Antibody variants against an Actinomadura Asp23/Gls24 family envelope stress response protein

Target sequence, possibly one domain of the protein: MTGPAHADEAERIAEAALACPDVPALTAGPHARIVTYRVGLPLPGVAVHPDRIEVGIVARRARPFAETAEDVRRRLRPLARDLPIDIMIGDVE

Starting antibody Fv: VH: EVQLVQSGAEVKKPGSSVKVSCKASGYTFTYAFIHWVRQAPGQGLEWIGEIDTYDGSTKYNQKFKDRATLTVDKSTSTAYMELSSLRSEDTAVYYCARLDYIKGTLVPLVWGQGTLVTVSS VL: DIQMTQSPSSVSASVGDRVTITCKASQSIDDFLAWYQQKPGKSPKLLIYKANPLQSGVPSRFSDSGSGTDFTLTISSLQPEDFATYFCQQDYRLPWTFGGGTKVEIK

The site is rich in arginine, combining a helical stretch (E67, E70, R74, R75, R77, P78, L79) with loops carrying P21, D22, R63, R81 and D82. Target residues have no prefix, while H: and L: mark the antibody's heavy and light chains, each numbered sequentially. All structures and effects on binding are computed rather than measured. Each variant is made from, and compared with, the best design so far, called the incumbent.

1. Problem: Does Y to L at position H:101, together with R to G at position L:93, improve binding over the incumbent? Solution: No, predicted binding is on a par. H:L101 rests against L79 as the tyrosine does. Glycine gives up the salt bridge from L:R93 to E67, while L:Y92 gains contact with R63. The mutations may each matter little, or they may offset each other.

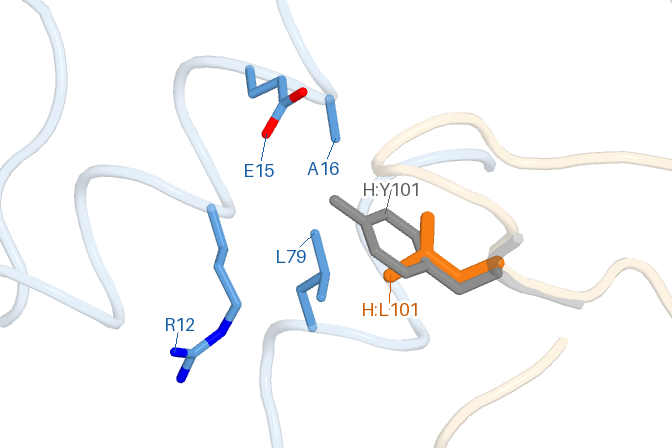
Y to L at position H:101 is shown with A16 and L79, the old side chain in gray, the new in orange and target residues in blue. The close-ups each come from a single predicted structure, whose polar contacts are dashed; only those that persist from model to model count as bonds in the text.

2. Problem: How would you describe the impact of Y to M at position H:31? Solution: Positive, by prediction, and this variant becomes the incumbent. Both side chains lie against R81 and D82. Flexible methionine may fit this loop more easily, but the contacts alone do not explain the gain.

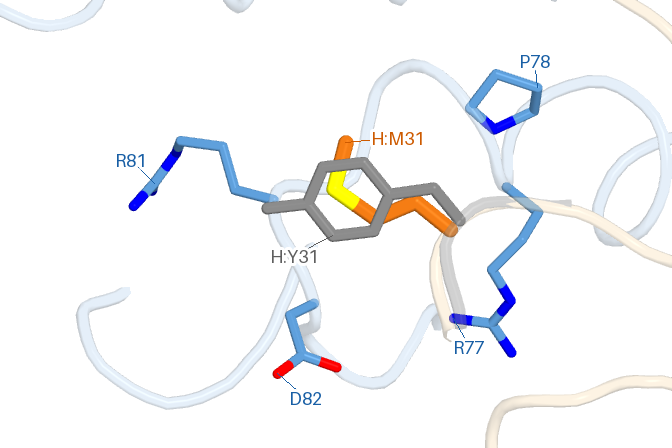
Y to M at position H:31 is shown with R81 and D82.

3. Problem: Does F to M at position H:33 leave binding unchanged? Solution: No, predicted binding goes down sharply. The ring of H:F33 sits against R74 and R77, whereas the variant cannot be placed reliably on the target. Methionine may lose the flat surface that suits these arginines without offering anything in exchange.

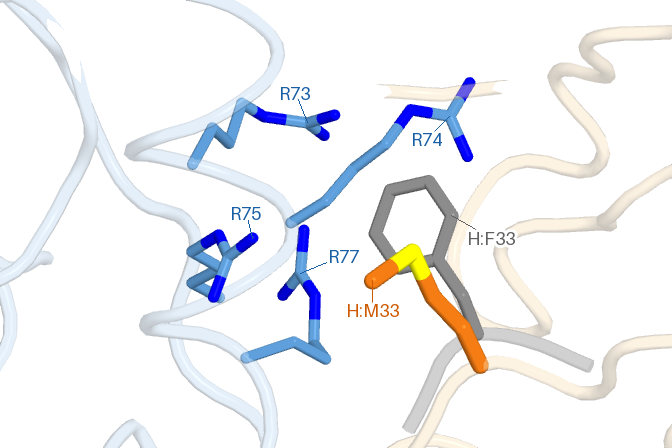
F to M at position H:33 is shown with R74 and R77.

4. Problem: Can the variant with F to E at position H:33 out-bind the incumbent? Solution: No, it is predicted to fall far short. An acid might seem a natural partner for R74 and R77, yet no dependable complex emerges. Perhaps another negative charge is costly where H:E50 and H:D52 already serve those arginines.

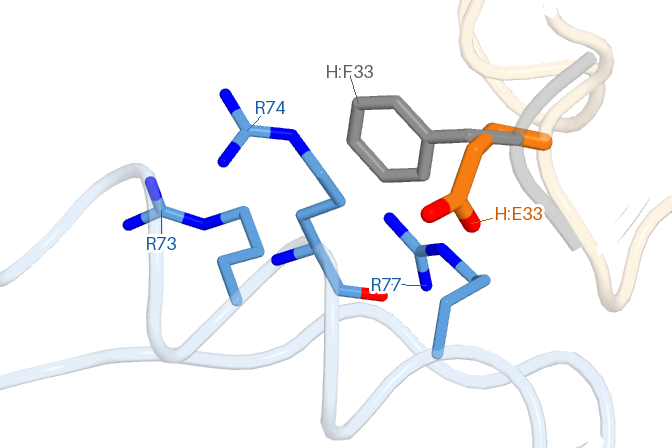
F to E at position H:33 is laid onto the incumbent's pose, with R73, R74 and R77.

5. Problem: Is the interaction likely to be reinforced by F to D at position H:33? Solution: No, it is expected to be severely undermined. Again the binding geometry is uncertain. Aspartate carries the same charge as glutamate on a shorter side chain, and probably cannot replace the ring's packing either.

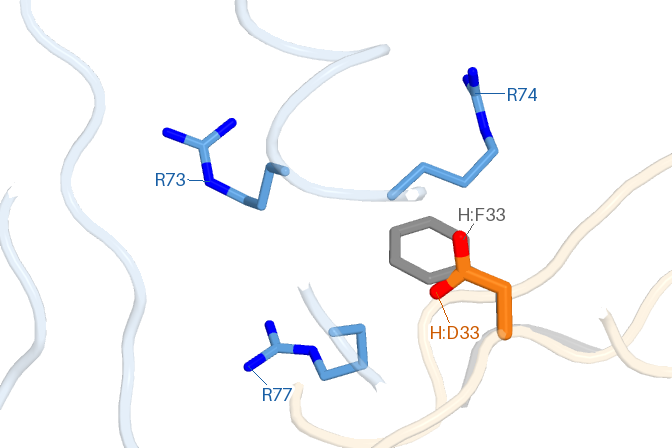
F to D at position H:33 is laid onto the incumbent's pose, with R73, R74 and R77.

6. Problem: What consequence does L to Y at position L:94 have for binding? Solution: Computed binding becomes much weaker. L:L94 nestles against R74, and a bulky tyrosine may crowd that spot, although there is no trustworthy model of the variant complex to confirm this.

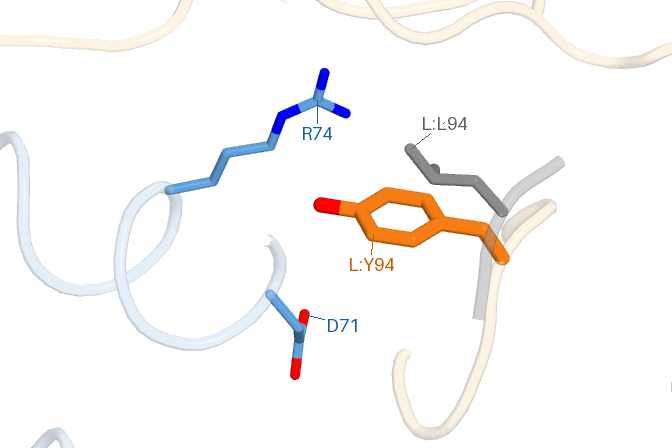
L to Y at position L:94 is shown with D71 and R74.

7. Problem: Compared with the incumbent, does L to V at position L:94 improve binding? Solution: No, predicted binding declines steeply. The variant's placement is unresolved, but the shorter, beta-branched valine may fail to reach R74. With both a larger and a smaller residue faring poorly, leucine's shape appears to matter.

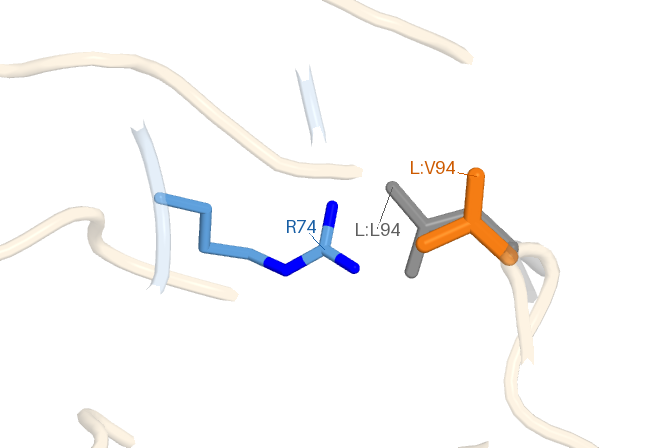
L to V at position L:94 is shown with R74.

8. Problem: How would you describe the impact of F to R at position L:32? Solution: Strongly negative, according to the prediction. L:F32 covers C20 and P21, a largely nonpolar patch well suited to an aromatic ring. The arginine variant has no convincing bound arrangement, plausibly because it brings charge to that patch within an already arginine-rich site.

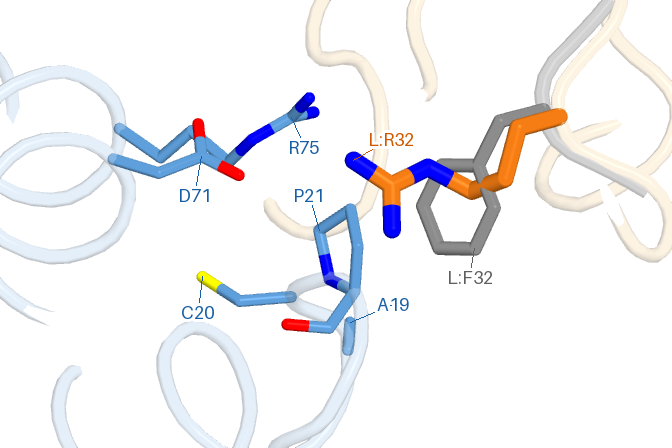
F to R at position L:32 is laid onto the incumbent's pose, with C20, P21 and R75.

9. Problem: Do M to Q at position H:31 and P to N at position L:53 leave binding unchanged? Solution: No, predicted binding goes up, and both mutations pass into the new incumbent. H:Q31 keeps methionine's contact with R81 but not with D82, and neither residue at L:53 engages the target steadily. The hydrogen bond from H:T30 to D82 and the salt bridge from L:D91 to R75 also disappear. These contacts do not account for the gain, and neither mutation can be credited alone.

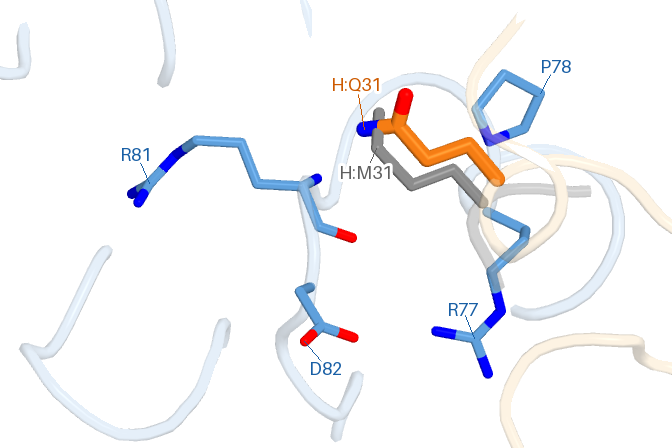
M to Q at position H:31 is shown with R81 and D82.

10. Problem: Can the variant with K to F at position L:50 out-bind the incumbent? Solution: No, it ties in the prediction, so lysine stays. L:K50 only grazes A19, and phenylalanine makes no lasting contact, which suggests a peripheral position. H:T30 regains its hydrogen bond to D82 without evident benefit.

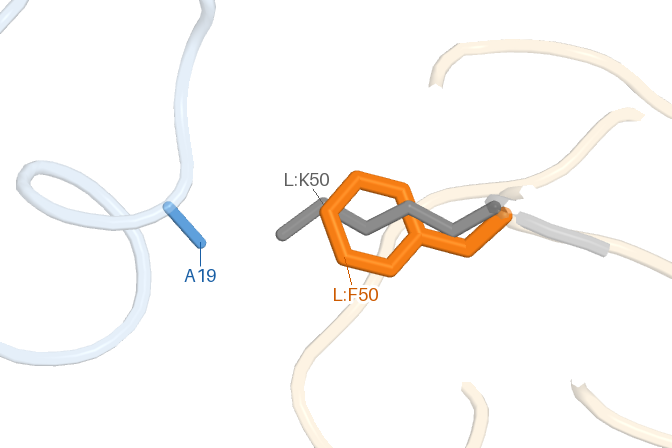
K to F at position L:50 is shown with A19.

11. Problem: Is the interaction likely to be reinforced by R to H at position L:93? Solution: No, it is predicted to be badly undermined. L:R93 lies along R63 and E67 and forms a salt bridge with the latter. Histidine merely brushes R63, and L:Y92 loses its packing there too. The missing bridge may contribute, but is unlikely to be the whole explanation, since variant 1 ties without it.

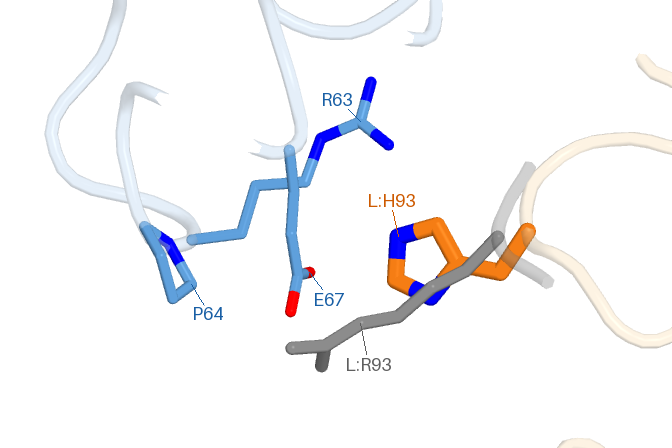
R to H at position L:93 is shown with R63, P64 and E67.

12. Problem: What consequence do F to Y at position H:33 and Y to D at position H:54 have for binding? Solution: Essentially none is predicted, and the incumbent stands. H:Y33 preserves the ring's contacts with R74 and R77. At H:54, packing across R77, D82, L83 and P84 gives way to a salt bridge with R77. This may be an even trade, though neither mutation is tested separately.

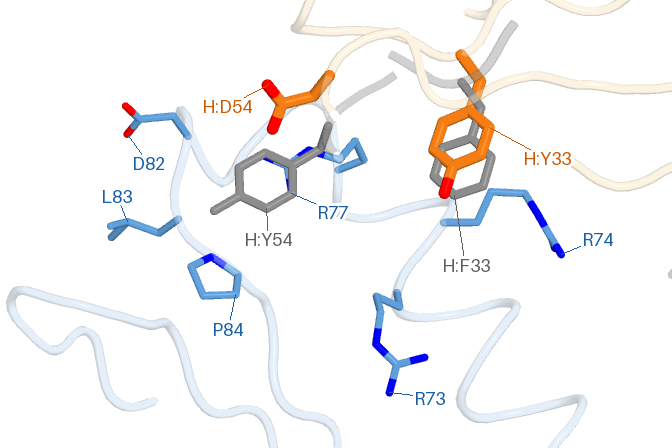
F to Y at position H:33 and Y to D at position H:54 are shown with R74, R77, D82, L83 and P84.

13. Problem: Does Q to S at position H:31, combined with Y to E at position L:92, improve on the incumbent? Solution: No, modelled binding declines greatly. Serine loses R81 and only skims R77 and P78. L:Y92 touches P21, D22 and R63 and hydrogen-bonds to the last two. Glutamate keeps P21 and gains a backbone hydrogen bond with R75, but puts a negative charge beside D22. Meanwhile L:R93 switches its salt bridge from E67 to D22 and approaches the like-charged R63, and H:T30 regains D82. Repulsion is a plausible cause, though the serine may share the blame.

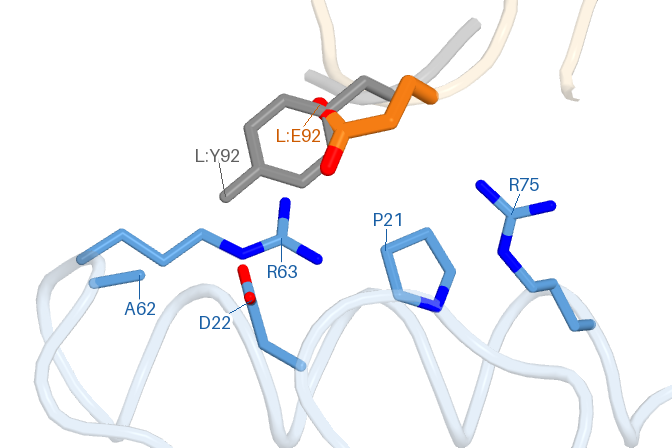
Y to E at position L:92 is shown with P21, D22, R63 and R75.

14. Problem: How would you describe the impact of R to E at position L:93? Solution: Negative, as computed. The salt bridge to E67 is lost and only a faint contact with R63 remains. Glutamate cannot pair with another acid, yet the drop is smaller than with histidine, so charge alone does not explain this position.

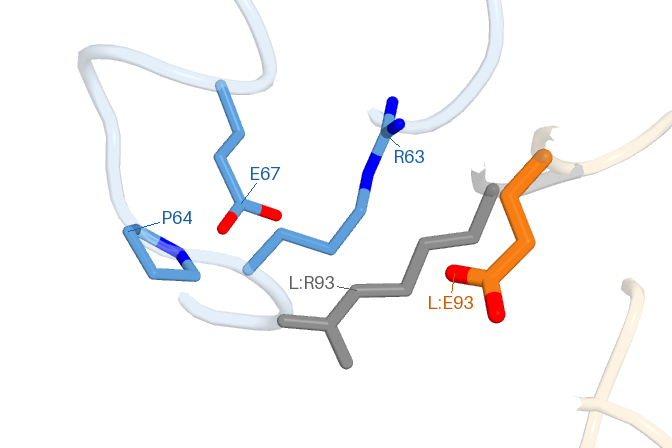
R to E at position L:93 is shown with R63, P64 and E67.

15. Problem: Does F to Q at position H:33 leave binding unchanged? Solution: No, predicted binding goes up, making this variant the incumbent. In place of ring packing against R74 and R77, glutamine hydrogen-bonds to the R74 backbone and rests on P78. H:D55 takes over the R77 salt bridge from H:D52, which now packs against that arginine, and H:Y54 leaves R77 and L83 for R81. The amide can donate a hydrogen bond, unlike methionine or a charged carboxylate, which may be why it makes up for the missing ring.

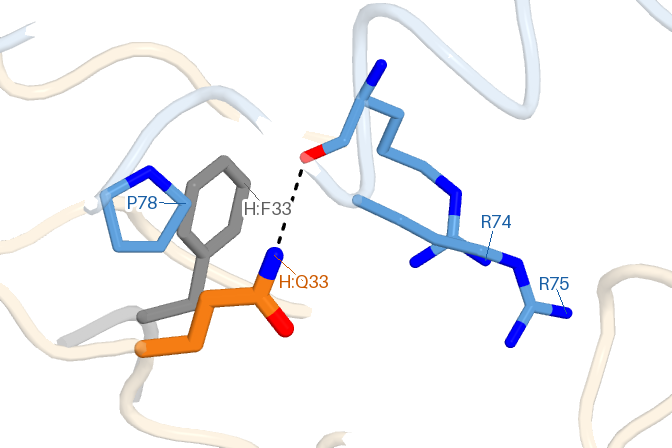
F to Q at position H:33 is shown with R74, R75 and P78, the old binder laid onto the new pose.

Variant 15 is the best overall and is predicted to bind far better than the start. It carries Y to Q at position H:31, F to Q at position H:33 and P to N at position L:53.

Final sequence: VH: EVQLVQSGAEVKKPGSSVKVSCKASGYTFTQAQIHWVRQAPGQGLEWIGEIDTYDGSTKYNQKFKDRATLTVDKSTSTAYMELSSLRSEDTAVYYCARLDYIKGTLVPLVWGQGTLVTVSS VL: DIQMTQSPSSVSASVGDRVTITCKASQSIDDFLAWYQQKPGKSPKLLIYKANNLQSGVPSRFSDSGSGTDFTLTISSLQPEDFATYFCQQDYRLPWTFGGGTKVEIK

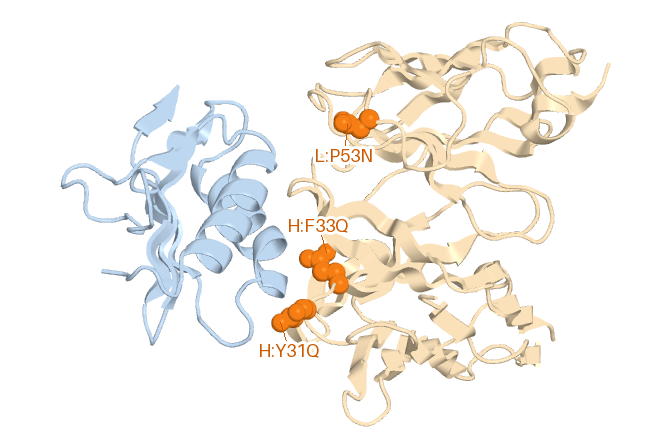
The final complex is shown with the target in pale blue, the binder in pale orange and side chains that differ from the start as orange spheres.

The predictions favor a binder that meets this target's charged helix with both complementary charges and close packing. In the final model, H:E50, H:D55 and L:D91 pair with R74, R77 and R75, while H:K59 and L:R93 pair with E70 and E67. Outside the helix, L:D30 pairs with R60. Leucine at L:94 suits R74, H:Y101 and H:L106 cover the stretch from R75 to L79, and aromatic rings at L:32 and L:92 suit the loop around P21. At H:33, a neutral amide reaching the target backbone does best, followed by an aromatic ring. H:31 and L:50 appear more tolerant.

The predictions disfavor acids or methionine at H:33, tyrosine or valine at L:94, arginine at L:32, histidine or glutamate at L:93, and probably an acid at L:92 beside D22. A nearby target arginine is not, by itself, enough reason to introduce a negative charge.